Biochemist: The target is the regulatory protein RecX from Nitrincola.

Target sequence: MKTPLDAAALKNRVIGLLARREYSRLELIQRLRQQAASVSILNNVLDALEQDGYLSDQRCAESFIRQRLGQYWGPKRIRYELQQKGIPASLINRLLEEADPDWDALALNLATKRFDLSGRADLKEQAKRLRYLVNYGFSYDQAQRALKTDLM

Starting minibinder: SLLEILEKIAELVRRAQGADGDDAADLREEIVDYMEEFDDRFEEEMDDGREEIRRIARKIIKQVKKQVKKANDRRAWVQLMYVLHVLENALAQ

Predicted structure:
């Protein structure tokens, strides 16, 4: 039904997306490849927009990290999602090192927000809490330290 | 209609010229909303009212170019450039 997007239409569509938030190059390819007249045209548009400063994998990753740290995400989940966005491992490592988050403090803040830690928890509840923190991307050790649980 | 969409964009652009801070940012988000709708529809619906649509689009372009020169953050700059790219593409048709 719809006519494939030529270069001018693709450029407008990409700039419209970037007007909302930062995107990675891979995200834009995945979103637009089936609407584009060709992959070659889409890549040429993305190259030009990157050169003109509209598009940056680094800015996308920086924005993502800042947002997810504010949501108390752990390092494993942040890395996984950035990898799915096509961000190179070397860039992910550098940006997380530069941010230098206090992962133990983030895990504790999440636990305090979600659970009443003032009372004793039985072994079933302790396991539930550990799984919750691990699902947020914290390591087992980070989750244990946040909950102050001595599981043997 | 396209004419109604452009008239709304023109109103929002005029209001953004006089606004600061969060008010201006909110107006630009709204402008982007209407620009996306215009961008989706103009190739198929440009026949009726073409001269009036083009006249309003030229007025918006003139005002937005002034605001681009004053833009001091990236998001504002990208939002304003989006308006220019869409409208200039529509006028080139």
């Amino acid at each position: 039904m719809k006519t494939p997007l030529d270069a001018a239409a693709l450029k407008n569509r990409v700039i419209g997306l970037l007007a909302r938030r930062e995107y990675s190059r891979l995200e834009l390819i995945q979103r637009l490849r089936q609407q584009a007249a060709s992959v070659s045209i889409l890549n040429n548009v993305l190259d030009a927009l990157e050169q003109d400063g509209y598009l940056s994998d680094q800015r996308c990753a920086e924005s993502f990290i800042r947002q997810r740290l504010g949501q108390y995400w752990g390092p494993k989940r942040i890395r996984y999602e950035l990898q799915q966005k096509g961000i190179p491992a070397s860039l992910i490592n550098r940006l997380l090192e530069e941010a230098d988050p206090d992962w133990d403090a983030l895990a504790l803040n999440l636990a305090t927000k979600r659970f009443d830690l003032s009372g004793r928890a039985d072994l079933k509840e302790q396991a539930k809490r550990l799984r919750y923190l691990v699902n947020y991307g914290f390591s087992y050790d980070q989750a244990q330290r946040a909950l102050k649980t001595d599981l043997m | 209609s396209l004419l109604e969409i452009l008239e709304k964009i023109a109103e929002l652009v005029r209001r953004a010229q006089g606004a600061d801070g969060d008010d201006a940012a909110d107006l630009r988000e709204e402008i982007v909303d209407y620009m996306e709708e215009f961008d989706d529809r103009f190739e198929e619906e440009m026949d009726d009212g073409r001269e009036e649509i083009r006249r309003i689009a030229r007025k918006i372009i003139k005002q937005v170019k002034k605001q681009v020169k004053k833009a001091n953050d990236r998001r504002a700059w990208v939002q304003l450039m989006y308006v220019l790219h869409v409208l200039e593409n529509a006028l080139a048709q």

Structural biologist: Every structure here is computed, and the outcomes are judged from those models rather than measured.

Biochemist: What do Arg74→Trp, Gln79→Tyr and His85→Asp do in the binder's fourth helix?

Structural biologist: Together they are predicted to be strongly deleterious. Originally these residues hydrogen-bond to the target's Gly53 backbone, Ala19 backbone and Tyr54, respectively. The variant has no reliable placement, so no single loss can be blamed.

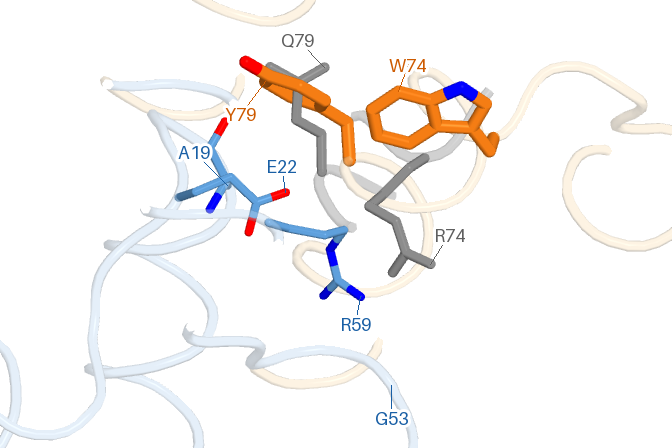
Arg74→Trp and Gln79→Tyr overlaid on the earlier pose near target Ala19, Glu22, Gly53 and Arg59, with old side chains gray, new ones orange and target residues blue. These views use one predicted model apiece and draw its polar contacts as dashes; the discussion ignores those that don't recur across predictions.

Biochemist: And His85→Asn alone?

Structural biologist: That is predicted to be beneficial. Asparagine still rests against target Ile15 but trades the hydrogen bond with target Tyr54 for one with Lys11. A small, neutral amide may suit that lysine better. This becomes the parent sequence, on which further substitutions build.

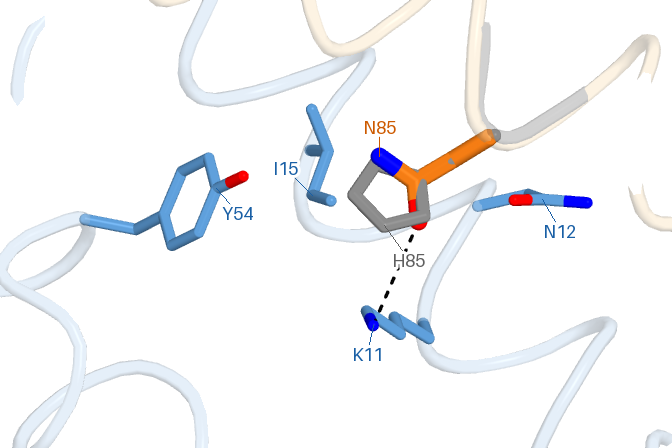
His85→Asn beside target Lys11, Asn12, Ile15 and Tyr54.

Biochemist: How about Arg75→Glu, Gln79→Asn and Tyr82→Lys?

Structural biologist: The set is predicted to be severely deleterious, with no dependable docking. In the parent, Arg75 and Gln79 hydrogen-bond to the backbone of target Arg20 and Ala19, while Tyr82 covers target Ile15 and Gly16. Shorter side chains may not reach, and lysine may suit that nonpolar surface poorly.

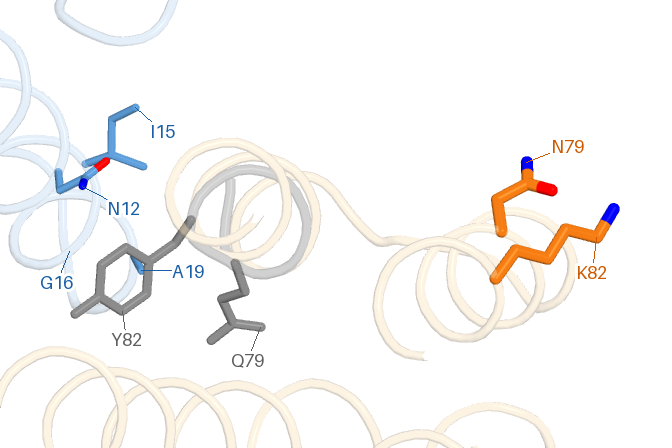
Tyr82→Lys and Gln79→Asn overlaid on the parent pose near target Asn12, Ile15, Gly16 and Ala19.

Biochemist: What about Glu29→Leu and Asp40→Glu in the binder's second helix, with Met81→Leu?

Structural biologist: They are predicted to be highly deleterious. Leu81 keeps methionine's contact with target Tyr54, but Leu29 cannot form the salt bridge to target Arg20, and Glu40 loses a faint contact with target Arg13. Binder Asn85 also leaves its partners, so the damage may be spread out.

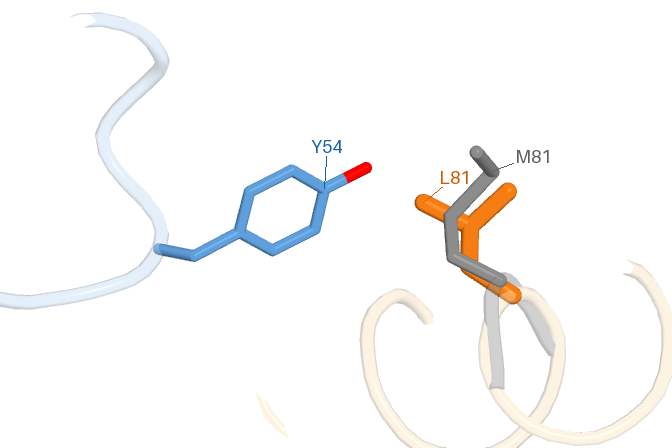
Met81→Leu beside target Tyr54.

Biochemist: Suppose we combine Glu36→His, Trp77→Leu and Tyr82→Leu?

Structural biologist: The predicted effect is strongly deleterious, and the binder's position becomes uncertain. Gone are an acid paired with target Arg20 and the rings lying against target Tyr54, Ile15 and Gly16. Any of these could matter.

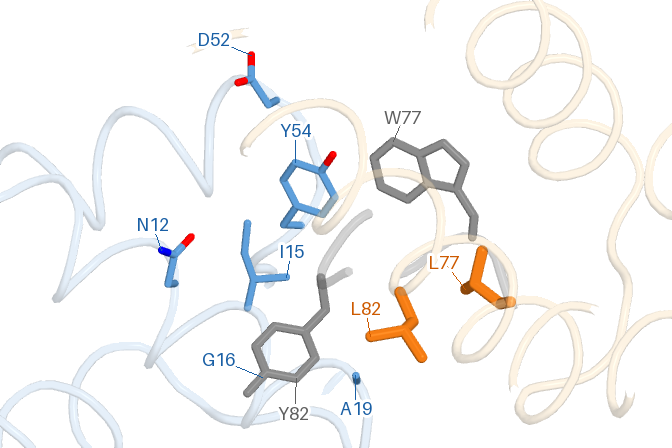
Tyr82→Leu and Trp77→Leu near target Asn12, Ile15, Gly16, Ala19, Asp52 and Tyr54.

Biochemist: And Glu43→Asp, Gln79→Ile and Asn85→His?

Structural biologist: These are predicted to be very deleterious. Ile79 touches target Ala19 but cannot hydrogen-bond to its backbone, and His85 switches its hydrogen bond from target Lys11 back to Tyr54, undoing the earlier gain. Asp43 loses a glancing contact with target Ala9, and binder Val32 slips off Ala19.

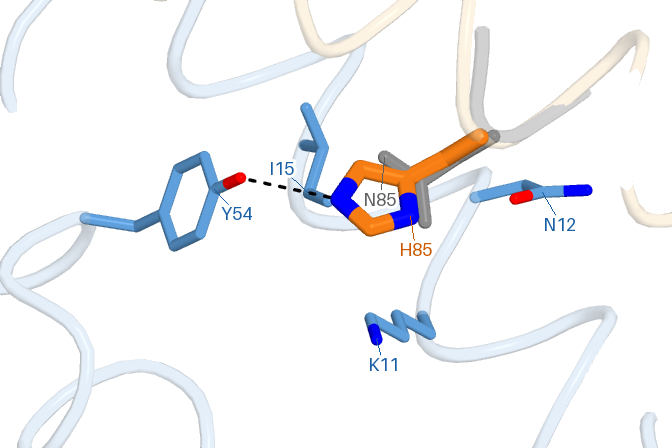
Asn85→His beside target Lys11, Asn12, Ile15 and Tyr54.

Biochemist: What follows from Asp33→Thr, Glu43→Gln and Gln79→Arg?

Structural biologist: That round is predicted to be severely deleterious, yielding no trustworthy complex. Asp33 was salt-bridged to target Arg20, Glu43 grazed Ala9 and Gln79 bonded to Ala19. Removing acids while adding arginine plausibly clashes with this positively charged face.

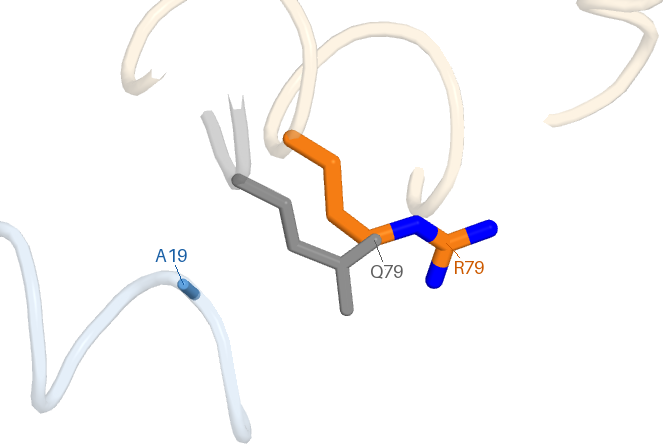
Gln79→Arg beside target Ala19.

Biochemist: What does Asp39→Phe do by itself?

Structural biologist: It is predicted to be strongly deleterious, leaving the docking unresolved. Aspartate only brushes target Asn12 and Arg13, so contacts explain little. Its small size or its charge near the arginine may count.

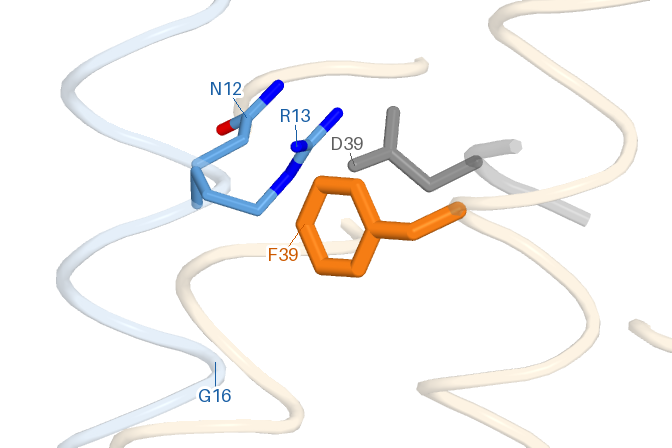
Asp39→Phe overlaid on the parent pose near target Asn12, Arg13 and Gly16.

Biochemist: And Glu36→Gln, Asp39→Asn and Asp40→Glu?

Structural biologist: Collectively they are predicted to be highly deleterious, without a credible pose. The amides preserve shape but remove charge, including Glu36's salt bridge to target Arg20. That suggests electrostatics, although lengthening Asp40 beside target Arg13 could contribute.

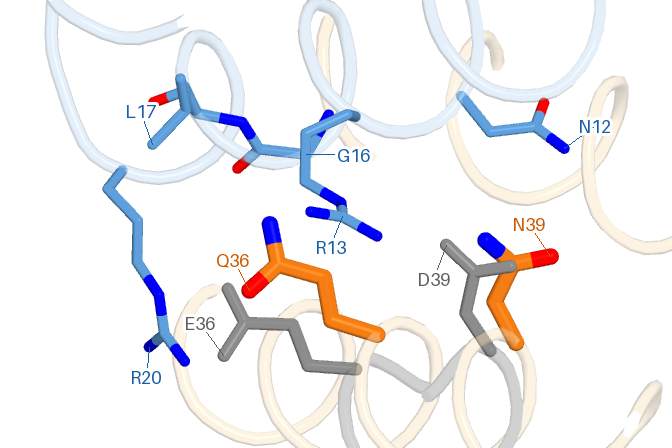
Glu36→Gln and Asp39→Asn overlaid on the parent pose near target Asn12, Arg13, Gly16, Leu17 and Arg20.

Biochemist: How do Val32→Ala, Asp40→Asn and Glu43→Asp fare?

Structural biologist: They are predicted to be very deleterious, and no convincing arrangement emerges. Valine nestles against target Ala19 and Arg20, where alanine might leave a gap. The other two alter light contacts with target Arg13 and Ala9.

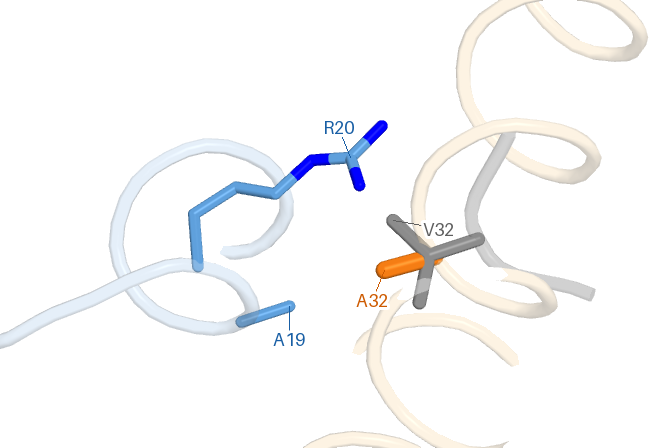
Val32→Ala overlaid on the parent pose near target Ala19 and Arg20.

Biochemist: What about Asn89→Tyr?

Structural biologist: It is predicted to be neutral. Asparagine skims target Ala8 and Asn12, whereas tyrosine settles against Ala8 with no evident benefit. The parent keeps Asn89.

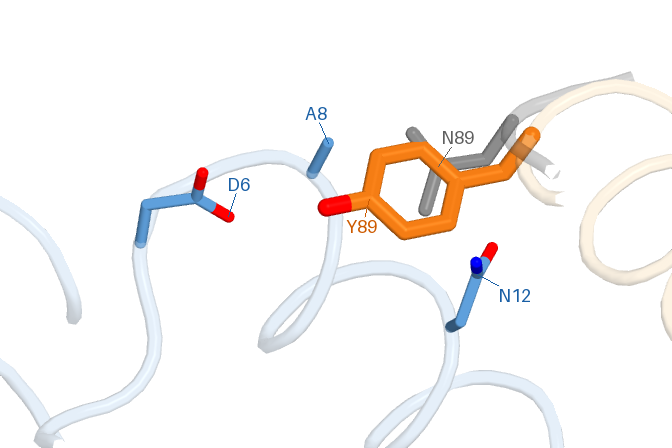
Asn89→Tyr near target Asp6, Ala8 and Asn12.

Biochemist: And Asp26→Glu?

Structural biologist: This is predicted to be strongly deleterious. Binder Asp26 has no consistent target partner, yet the variant cannot be placed reliably. The contacts offer no explanation.

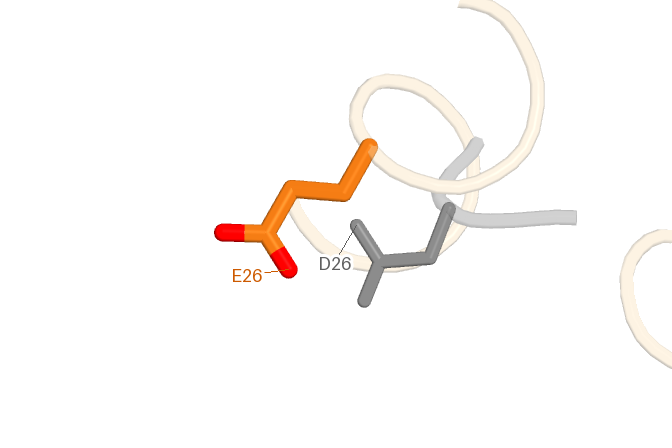
Asp26→Glu overlaid on the parent pose, with no target residue close enough to draw.

Biochemist: What happens with Asn89→Glu?

Structural biologist: Glutamate is predicted to be severely deleterious, leaving no clear binding mode. Since asparagine and tyrosine both fit beside target Ala8, charge is a likelier problem than size, perhaps through repulsion from target Asp6.

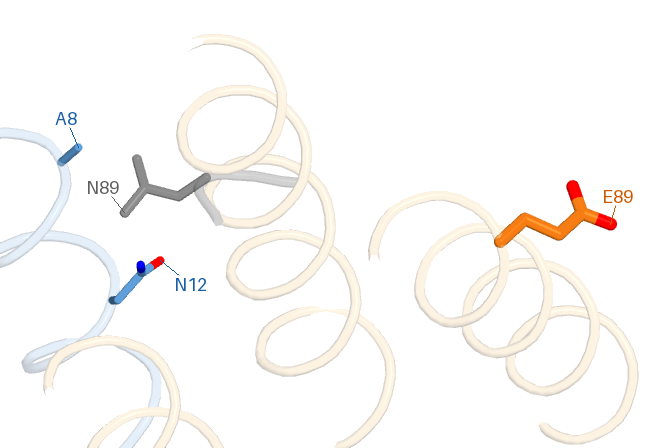
Asn89→Glu overlaid on the parent pose near target Ala8 and Asn12.

Biochemist: And Asp23→Glu, Arg74→His and Asn89→Tyr together?

Structural biologist: The combination is predicted to be beneficial. Arg74 formed a salt bridge with target Glu22 and a hydrogen bond with Gly53, but sat against the like-charged Arg59. His74 instead hydrogen-bonds to Arg59 and leans on it and on target Tyr54. Tyr89 meets target Ala8, while position 23 stays out of steady contact. Relieved repulsion is plausible, but His74 is not tested alone. All three enter the parent sequence.

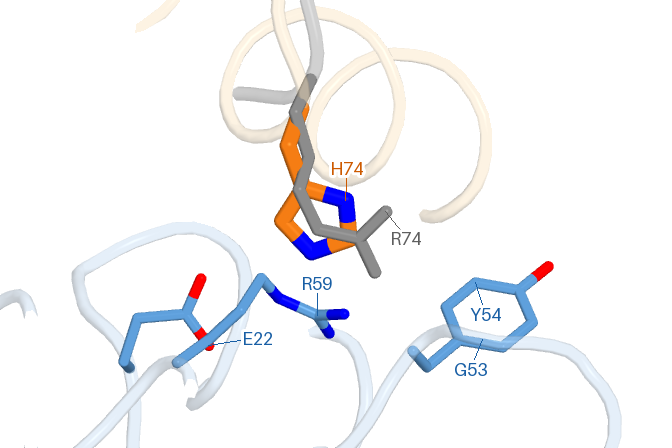
Arg74→His among target Glu22, Gly53, Tyr54 and Arg59.

Biochemist: What does Asn85→Trp do?

Structural biologist: It is predicted to be deleterious. Tryptophan spreads across target Lys11, Ile15, Leu49 and Tyr54, but the Lys11 hydrogen bond disappears and binder Val78 loses Tyr54. The extra surface apparently does not compensate.

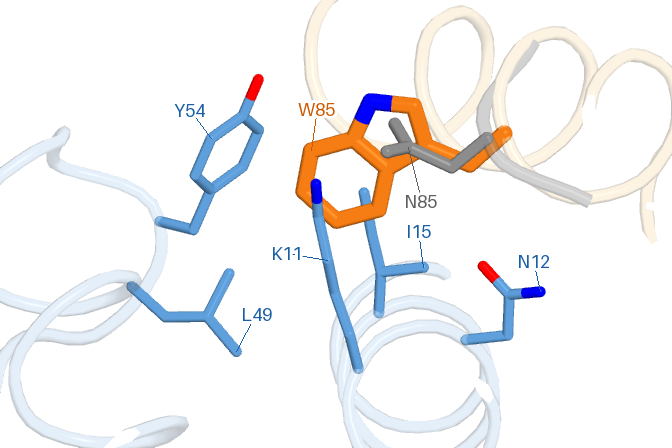
Asn85→Trp among target Lys11, Asn12, Ile15, Leu49 and Tyr54.

Biochemist: And Asp39→Gln?

Structural biologist: That is predicted to be highly deleterious, with the pose again undefined. Like phenylalanine, glutamine is larger and uncharged, so a short acid seems preferred near target Asn12 and Arg13, however light the contact.

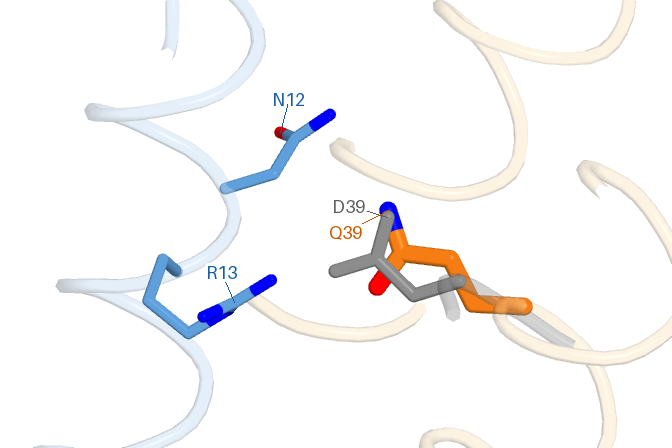
Asp39→Gln overlaid on the parent pose near target Asn12 and Arg13.

Biochemist: How about Glu29→Gln, Gln79→Glu and Met81→Gln?

Structural biologist: Jointly they are predicted to be deleterious. The salt bridge to target Arg20 becomes a hydrogen bond, and Glu79 loses the bond to target Ala19's backbone, probably because a carboxylate cannot donate one. Gln81 adds a hydrogen bond to target Tyr54, but binder Val78 loses that ring.

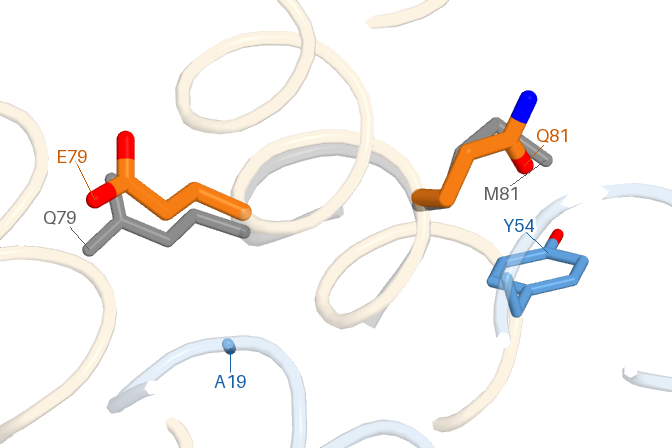
Met81→Gln and Gln79→Glu near target Tyr54 and Ala19.

Biochemist: And Tyr82→Phe?

Structural biologist: This substitution is predicted to be neutral. Phenylalanine still covers target Ile15 and Gly16, though no longer Ala19, so the hydroxyl seems dispensable. The parent keeps tyrosine.

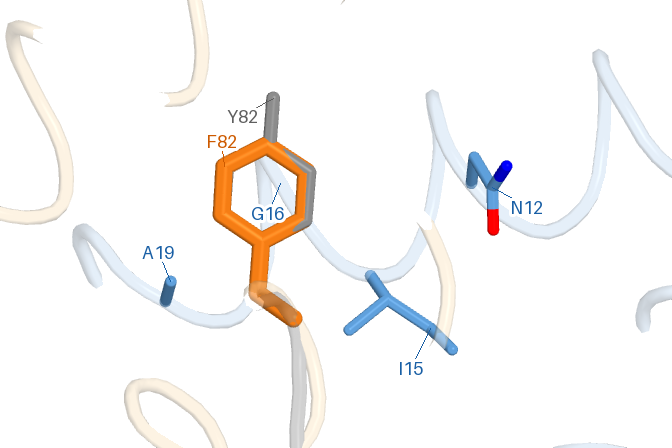
Tyr82→Phe near target Asn12, Ile15, Gly16 and Ala19.

Biochemist: Which design comes out best?

Structural biologist: The one carrying Asp23→Glu, Arg74→His, His85→Asn and Asn89→Tyr, which is predicted to improve on the start and has a confidently modelled interface.

Final sequence: SLLEILEKIAELVRRAQGADGDEAADLREEIVDYMEEFDDRFEEEMDDGREEIRRIARKIIKQVKKQVKKANDHRAWVQLMYVLNVLEYALAQ

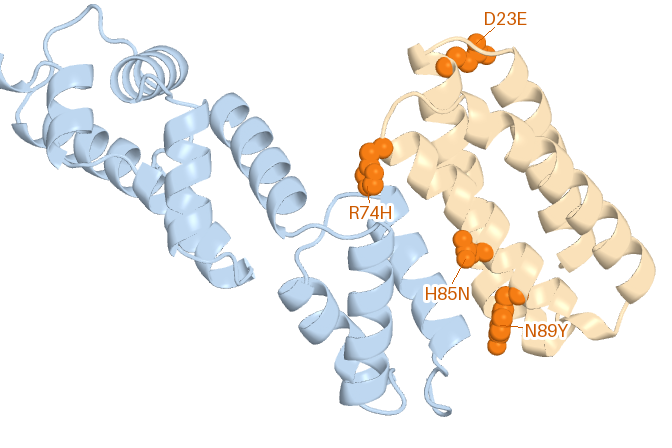
The final complex, target pale blue and binder pale orange, with side chains that differ from the start as orange spheres.

Biochemist: So what does this target want from a binder?

Structural biologist: The predictions favor an acidic second helix, with Glu29, Asp33 and Glu36 around target Arg20, Asp39 and Asp40 near target Arg13, and Val32 against target Ala19. On the fourth helix, they favor Trp77, Val78 and Met81 around target Tyr54, an aromatic ring at 82 over target Ile15 and Gly16, and Arg75 and Gln79 bonding to the target backbone. Many of these preferences come from grouped substitutions and remain tentative.

The clearest gain is a small amide at binder position 85 reaching target Lys11. The best design also has histidine at 74 beside target Arg59, and uncharged residues are tolerated at 89. The models disfavor removing acids that face the target's arginines, larger uncharged residues at 39, tryptophan at 85, glutamate at 89 and, for reasons unknown, glutamate at 26.